# Fitting a nanobody to a DUF3006 protein

Exposed beta strands pose a mixed chemical problem: their backbone offers hydrogen bonds, while charged and greasy side chains sit side by side. This nanobody faced such a site on the DUF3006 domain-containing protein of Oceanobacillus iheyensis. All structures and binding effects here were predicted, so experiments might show otherwise.

Target: MKGIIDRFEKDFAVILVEEQQKEYVLQKSNLPTGCTINSVVQIDERNGQLHVTLDYQQKKQLQDKATALRKALLNKKNPSKLKRKK

Starting nanobody: QVQLQQSGGGLVQAGGSLRLSCAASGRIFDYVVFGWFRQAPGKEREFVGGINFFRDTTTYADSVRGRFTISRDDAKATVYLQMNSLKPEDTAVYYCATGFSTTQIDRADNYDIWGQGTQVTVSS

Structure prediction before any mutation:
Amino acid sequence: MKGIIDRFEKDFAVILVEEQQKEYVLQKSNLPTGCTINSVVQIDERNGQLHVTLDYQQKKQLQDKATALRKALLNKKNPSKLKRKK
Amino acid sequence: QVQLQQSGGGLVQAGGSLRLSCAASGRIFDYVVFGWFRQAPGKEREFVGGINFFRDTTTYADSVRGRFTISRDDAKATVYLQMNSLKPEDTAVYYCATGFSTTQIDRADNYDIWGQGTQVTVSS
Repeated sequence: MKGIIDRFEKDFAVILVEEQQKEYVLQKSNLPTGCTINSVVQIDERNGQLHVTLDYQQKKQLQDKATALRKALLNKKNPSKLKRKK
Repeated sequence: QVQLQQSGGGLVQAGGSLRLSCAASGRIFDYVVFGWFRQAPGKEREFVGGINFFRDTTTYADSVRGRFTISRDDAKATVYLQMNSLKPEDTAVYYCATGFSTTQIDRADNYDIWGQGTQVTVSS
């Protein structure tokens, strides 16, 4: 299931799972490296343990879309002159 | 793998008391909620009470409020259910359970790990 890290309180992370309309709480030591507020995570419950992984795929897709849009806006404004300055 | 080991229970006369124990095989800090449930023959499993370790609060079903008390011993990774003023309708198999969601702690599907169950029989 997919969650978003909402906040950190002491040694705990609070994760919101909109799909279930639930709040999950787990120790920060159980999070993968690189988790921050608003990180998207995948949560897998197996045999009484939460397995949490970062969702890099969604982050990469957003970064790729921003890069593509930035290039498109530059080409509309001045598509030929950018090459001359470089 | 985390396991819950239950103990206590047995036969008691109406008005009597029992204390159930639920010991975790891991550190209690790895779990944020514990719930106690019970199931009488031919009935669905029902919530008895639960403890939220994240907010340090307890919740009880109306049928047991004022008679049952949940407590913990962090050093022993154990949660207790003290049952006082027992009635014949308290006769059931009692289960402890633990999980990670602080939402809907009164629902059985909120819990991933369950104890083996302990029979409590209250005679008149």

Each round changed the best design so far, and changes were kept only if they improved it.

## Round 1

Lysines went in place of Arg55 in CDR2, which sat near the target's like-charged Arg7, and Asn110 in CDR3, which hydrogen-bonded to target Lys22. Predicted binding was weaker. No reliable pose emerged, so repulsion from Lys22 is only a guess.

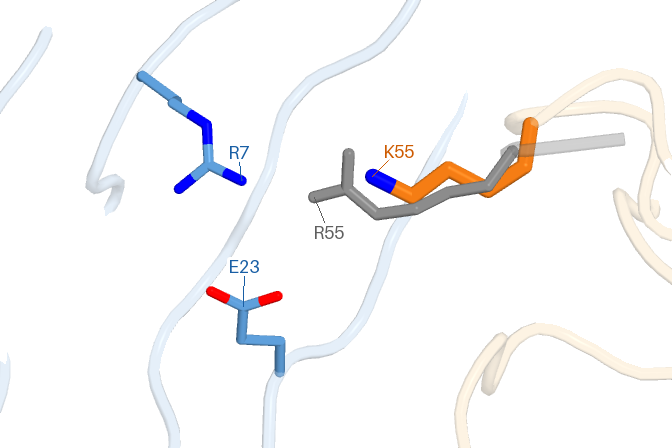
Lysine in place of Arg55 near target Arg7 and Glu23, with the old side chain gray, the new orange and the target blue. Here and below, any dashes link polar atoms that lie close in one sampled model; the text goes by what most predictions agree on, which may be fewer bonds.

## Round 2

Valine went in place of Ser101, a CDR3 residue that touched target Tyr24 and hydrogen-bonded to the Glu23 backbone. Predicted binding hardly moved, so serine stayed. Valine lay against target Lys22 and Tyr24, perhaps trading a hydrogen bond for packing of similar worth.

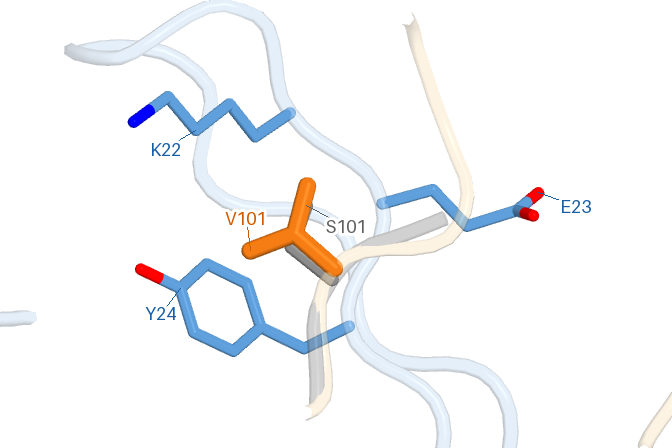
Valine in place of Ser101, with target Lys22, Glu23 and Tyr24.

## Round 3

This round put isoleucine in place of Val32 (CDR1) and leucine in place of Phe54 (CDR2). Both originals touched target Phe12 and Val25, and Phe54 also reached Glu9 and Val14. The pair weakened predicted binding. No dependable pose resulted, though this patch may be sensitive to side-chain shape.

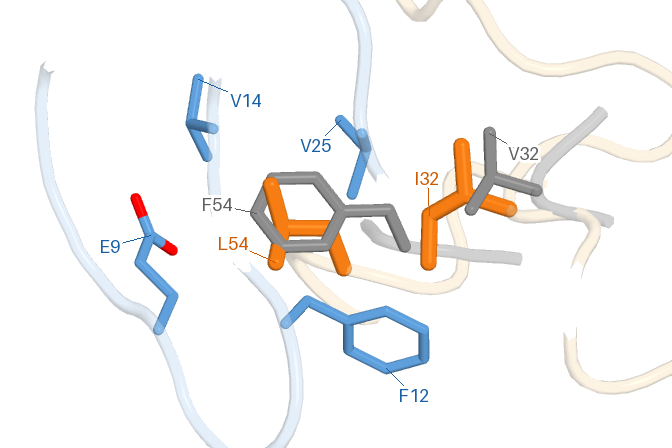
Leucine in place of Phe54 and isoleucine in place of Val32, with target Glu9, Phe12, Val14 and Val25.

## Round 4

CDR3 received histidine in place of Phe100 and asparagine in place of Asp112. Phe100 paired backbones with target Val25 and touched Gln49 and Leu50, while Asp112 sat near target Glu45.

Predicted binding was stronger, and both were kept. Histidine preserved the pairing and hydrogen-bonded to the target's Gly48 backbone, while asparagine bonded to Glu45. Relief of acid-acid repulsion plausibly helped, but neither change was tested alone.

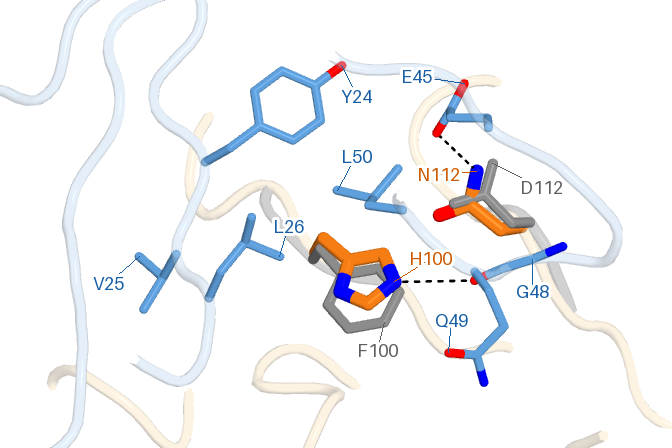
Histidine in place of Phe100 and asparagine in place of Asp112, near target Val25, Glu45 and Gly48, with the old binder overlaid on the new pose.

## Round 5

Alanine went in place of Val33, a CDR1 residue without lasting target contact. Binding was predicted to be weaker. Alanine made no steady contact either, but binder Thr102 lost its hydrogen bonds to target Glu23, suggesting that valine supported the loops from behind.

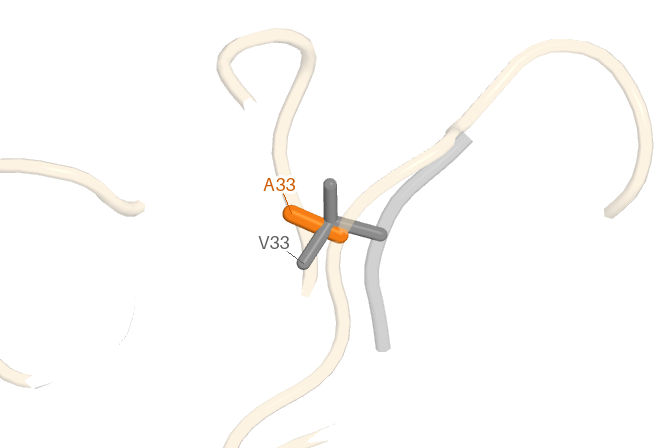
Alanine in place of Val33, with no target residue close enough to draw.

## Round 6

Next came serine in place of Asn112 and lysine in place of Ile113, both in CDR3. The old residues touched target Gly48, with asparagine also bonding to Glu45. Predicted binding stayed about level, and neither was kept. The replacements reproduced those contacts, which may explain the tie.

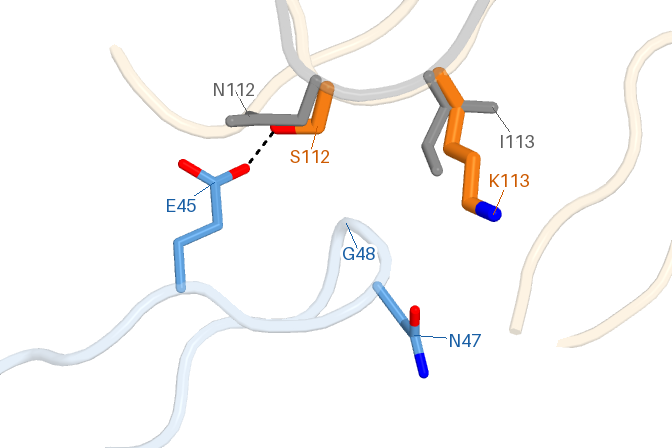
Serine in place of Asn112 and lysine in place of Ile113, with target Glu45, Asn47 and Gly48.

## Round 7

Glutamine went in place of Arg55, near target Arg7, and asparagine in place of Ser101, which contacted target Glu23 and Tyr24. Predicted binding was far weaker. The pose was too uncertain to show why.

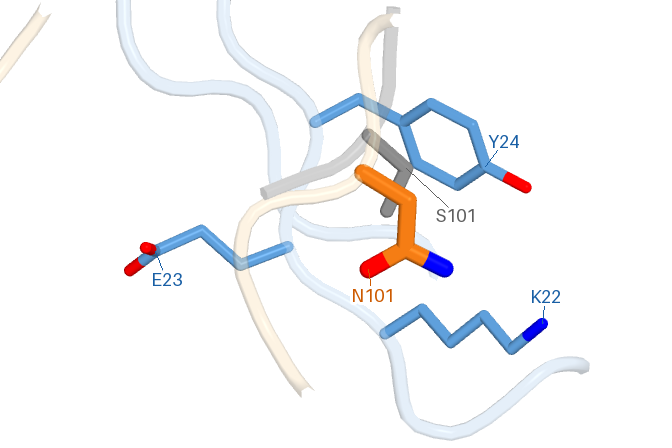
Asparagine in place of Ser101, with target Lys22, Glu23 and Tyr24.

## Round 8

Valine in place of Ser101, beside target Glu23 and Tyr24, was combined with serine in place of Asn112, beside target Glu45 and Gly48. Together they strengthened predicted binding and were carried forward.

Valine rested on target Lys22 and Tyr24, serine retained the Glu45 bond, and binder Thr102 gained contacts with target Glu23 and Val25. Each change had appeared in a neutral round, so the benefit probably depended on context.

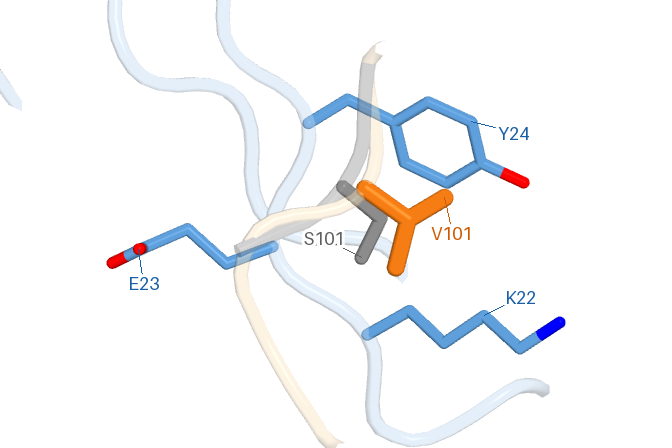
Valine in place of Ser101, beside target Lys22, Glu23 and Tyr24.

## Round 9

Valine went in place of Thr102 in CDR3, which touched target Val25 and hydrogen-bonded to Glu23 through both backbone and side chain. Predicted binding grew stronger, and valine stayed. It preserved the backbone pairing and nestled against Glu23 and Val25. The hydroxyl's bonds may not have repaid the cost of shedding water.

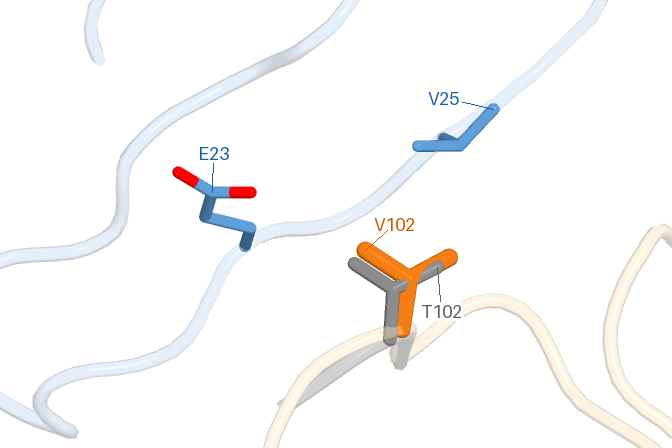
Valine in place of Thr102, with target Glu23 and Val25.

## Round 10

One position along, valine went in place of Thr103, which touched target Glu23 and hydrogen-bonded to its backbone. Much weaker binding was predicted. Valine only grazed Glu23, and binder Val102 lost its backbone pairing. Since threonine and valine are similar in size, the hydroxyl probably anchored this stretch.

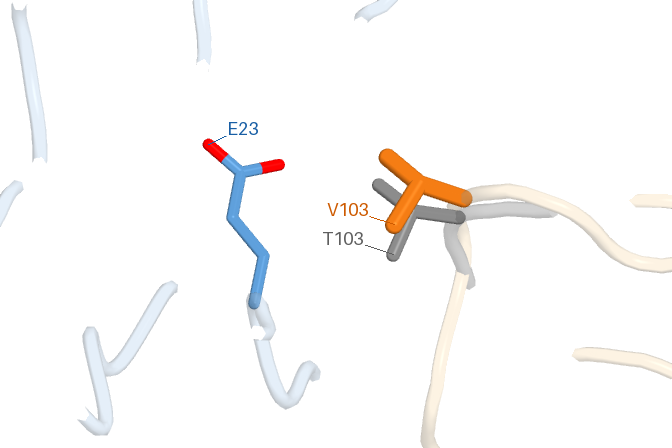
Valine in place of Thr103 near target Glu23, with the old binder overlaid on the new pose.

## Round 11

Arginine went in place of Val101, which lay on target Lys22 and Tyr24, and tyrosine in place of Thr103, partner to the target's Glu23 backbone. Predicted binding weakened sharply. Arginine brought positive charge near Lys22, and tyrosine bonded to Glu23 but no longer to its backbone. Either could have hurt.

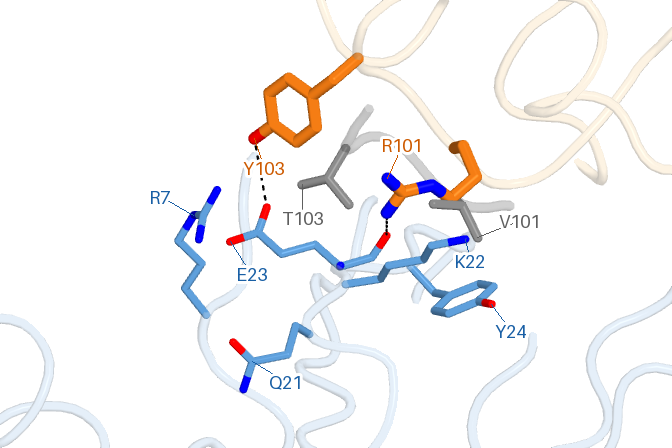
Arginine in place of Val101 and tyrosine in place of Thr103, with target Lys22, Glu23 and Tyr24.

## Round 12

The changes were leucine in place of His100, which contacted target Val25 and Leu50, and histidine in place of Asn110, which bonded to target Lys22. The prediction was far weaker binding. Leucine packed broadly and histidine held Lys22, but binder Thr103 lost its bond to the target backbone. That loss, or leucine's greasy surface against target Glu45, may have mattered.

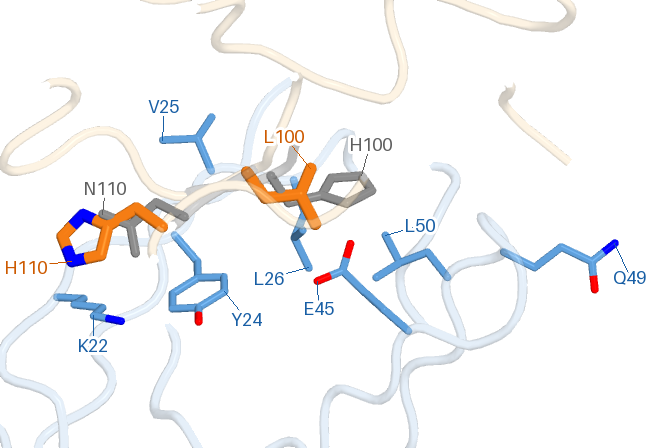
Leucine in place of His100 and histidine in place of Asn110, with target Lys22, Val25, Glu45 and Leu50.

## Round 13

Lysine in place of Ile113, which touched target Gly48, was now tried alone. Predicted binding was stronger, and lysine was kept. It leaned on target Asn47, while binder His100 gained contacts with target Leu26 and Glu45, although some CDR1 contacts disappeared. With no lysine salt bridge evident, the gain may have come from CDR3 resettling.

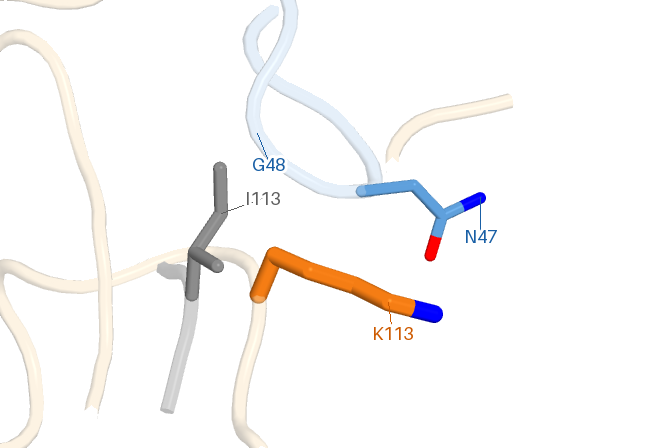
Lysine in place of Ile113, with target Asn47 and Gly48.

## Round 14

Serine went in place of Asn52 (CDR2) and glycine in place of Gln104 (CDR3), where neither original consistently touched the target. Stronger predicted binding followed, and both were retained. The new residues also lacked steady contacts, leaving the gain unexplained.

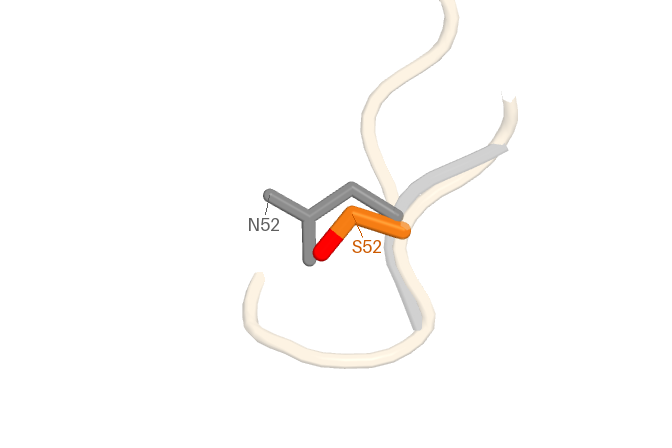
Serine in place of Asn52, with no target residue close enough to draw.

## Round 15

Tyrosine in place of Thr103, still bonded to the target's Glu23 backbone, was tested by itself. Predicted binding came out weaker. Tyrosine merely brushed target Arg7 and Glu23, and binder Val102 lost its backbone pairing. Tyrosine's hydroxyl presumably sat too far out to substitute for threonine's.

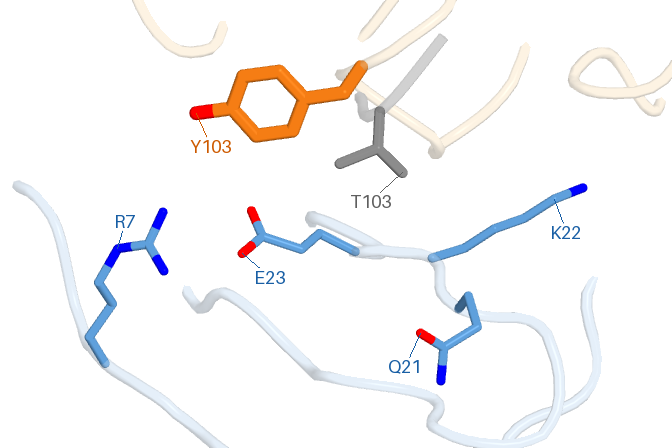
Tyrosine in place of Thr103, with target Arg7, Gln21, Lys22 and Glu23.

## Round 16

Tyrosines went in place of Phe54, on the patch around target Phe12, and Val101, on target Lys22 and Tyr24. Predicted binding was much weaker. Both rings kept the old packing, and binder Tyr54 added a bond to target Glu9, but CDR3 lost contacts with target Glu23, Glu45 and Asn47. Extra bulk may have displaced that loop.

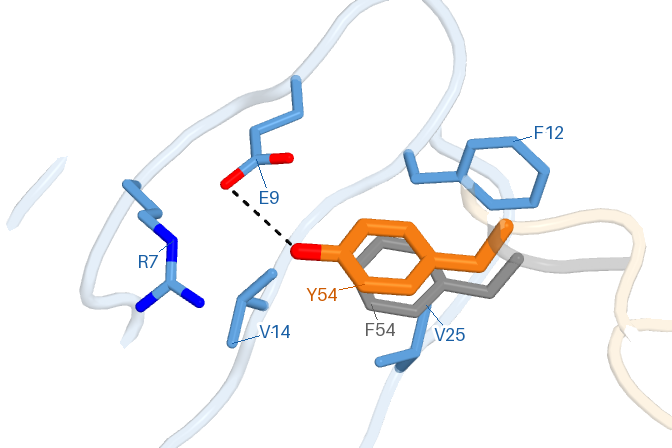
Tyrosine in place of Phe54, with target Glu9, Phe12, Val14 and Val25.

## Round 17

Glutamine went in place of Val101, against target Lys22 and Tyr24, and methionine in place of Lys113, against target Asn47. This left predicted binding far weaker. Glutamine hydrogen-bonded to Lys22 and Tyr24, and methionine touched target Asn47 and Gly48. However, binder Val102 lost its backbone pairing, which possibly outweighed those additions.

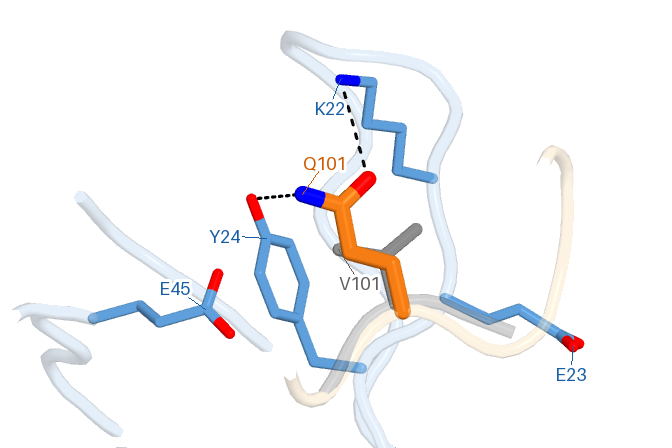
Glutamine in place of Val101, with target Lys22, Glu23, Tyr24 and Glu45.

## What this target wants

The best design came from round 14, with far stronger predicted binding than the start and a confidently modelled interface. It carried Ser52, His100, Val101, Val102, Gly104, Ser112 and Lys113.

Final nanobody: QVQLQQSGGGLVQAGGSLRLSCAASGRIFDYVVFGWFRQAPGKEREFVGGISFFRDTTTYADSVRGRFTISRDDAKATVYLQMNSLKPEDTAVYYCATGHVVTGIDRADNYSKWGQGTQVTVSS

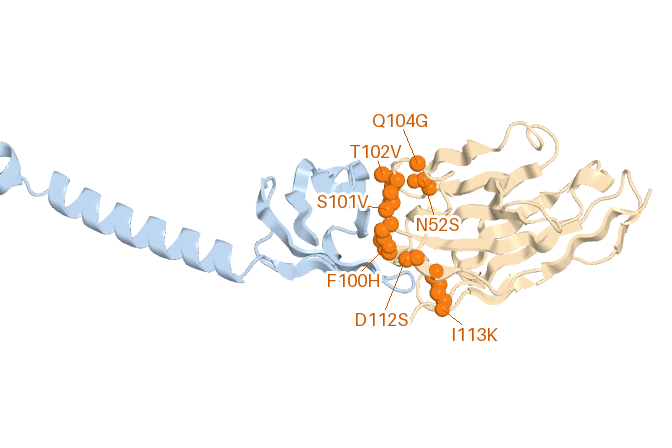
The final complex, with the target pale blue, the binder pale orange and side chains that differ from the start as orange spheres.

The predictions favored a CDR3 laid along the target strand, with binder positions 100 and 102 pairing backbones with target Val25 and Glu23. On the binder, they preferred compact valines at 101 and 102 and threonine's short-reaching hydroxyl at 103. Around target Glu45 and Asn47, they favored polar residues: histidine at 100, an uncharged serine at 112 and lysine at 113. Binder Phe54 and Val32 covered the hydrophobic patch and Asn110 held target Lys22, though none was varied alone.

The predictions argued against replacing binder Thr103 or shrinking Val33. Less certainly, since those changes came in pairs, they disfavored an acid at 112 and side chains longer than valine at 101. Above all, they discouraged adding side-chain contacts at the expense of the backbone pairing.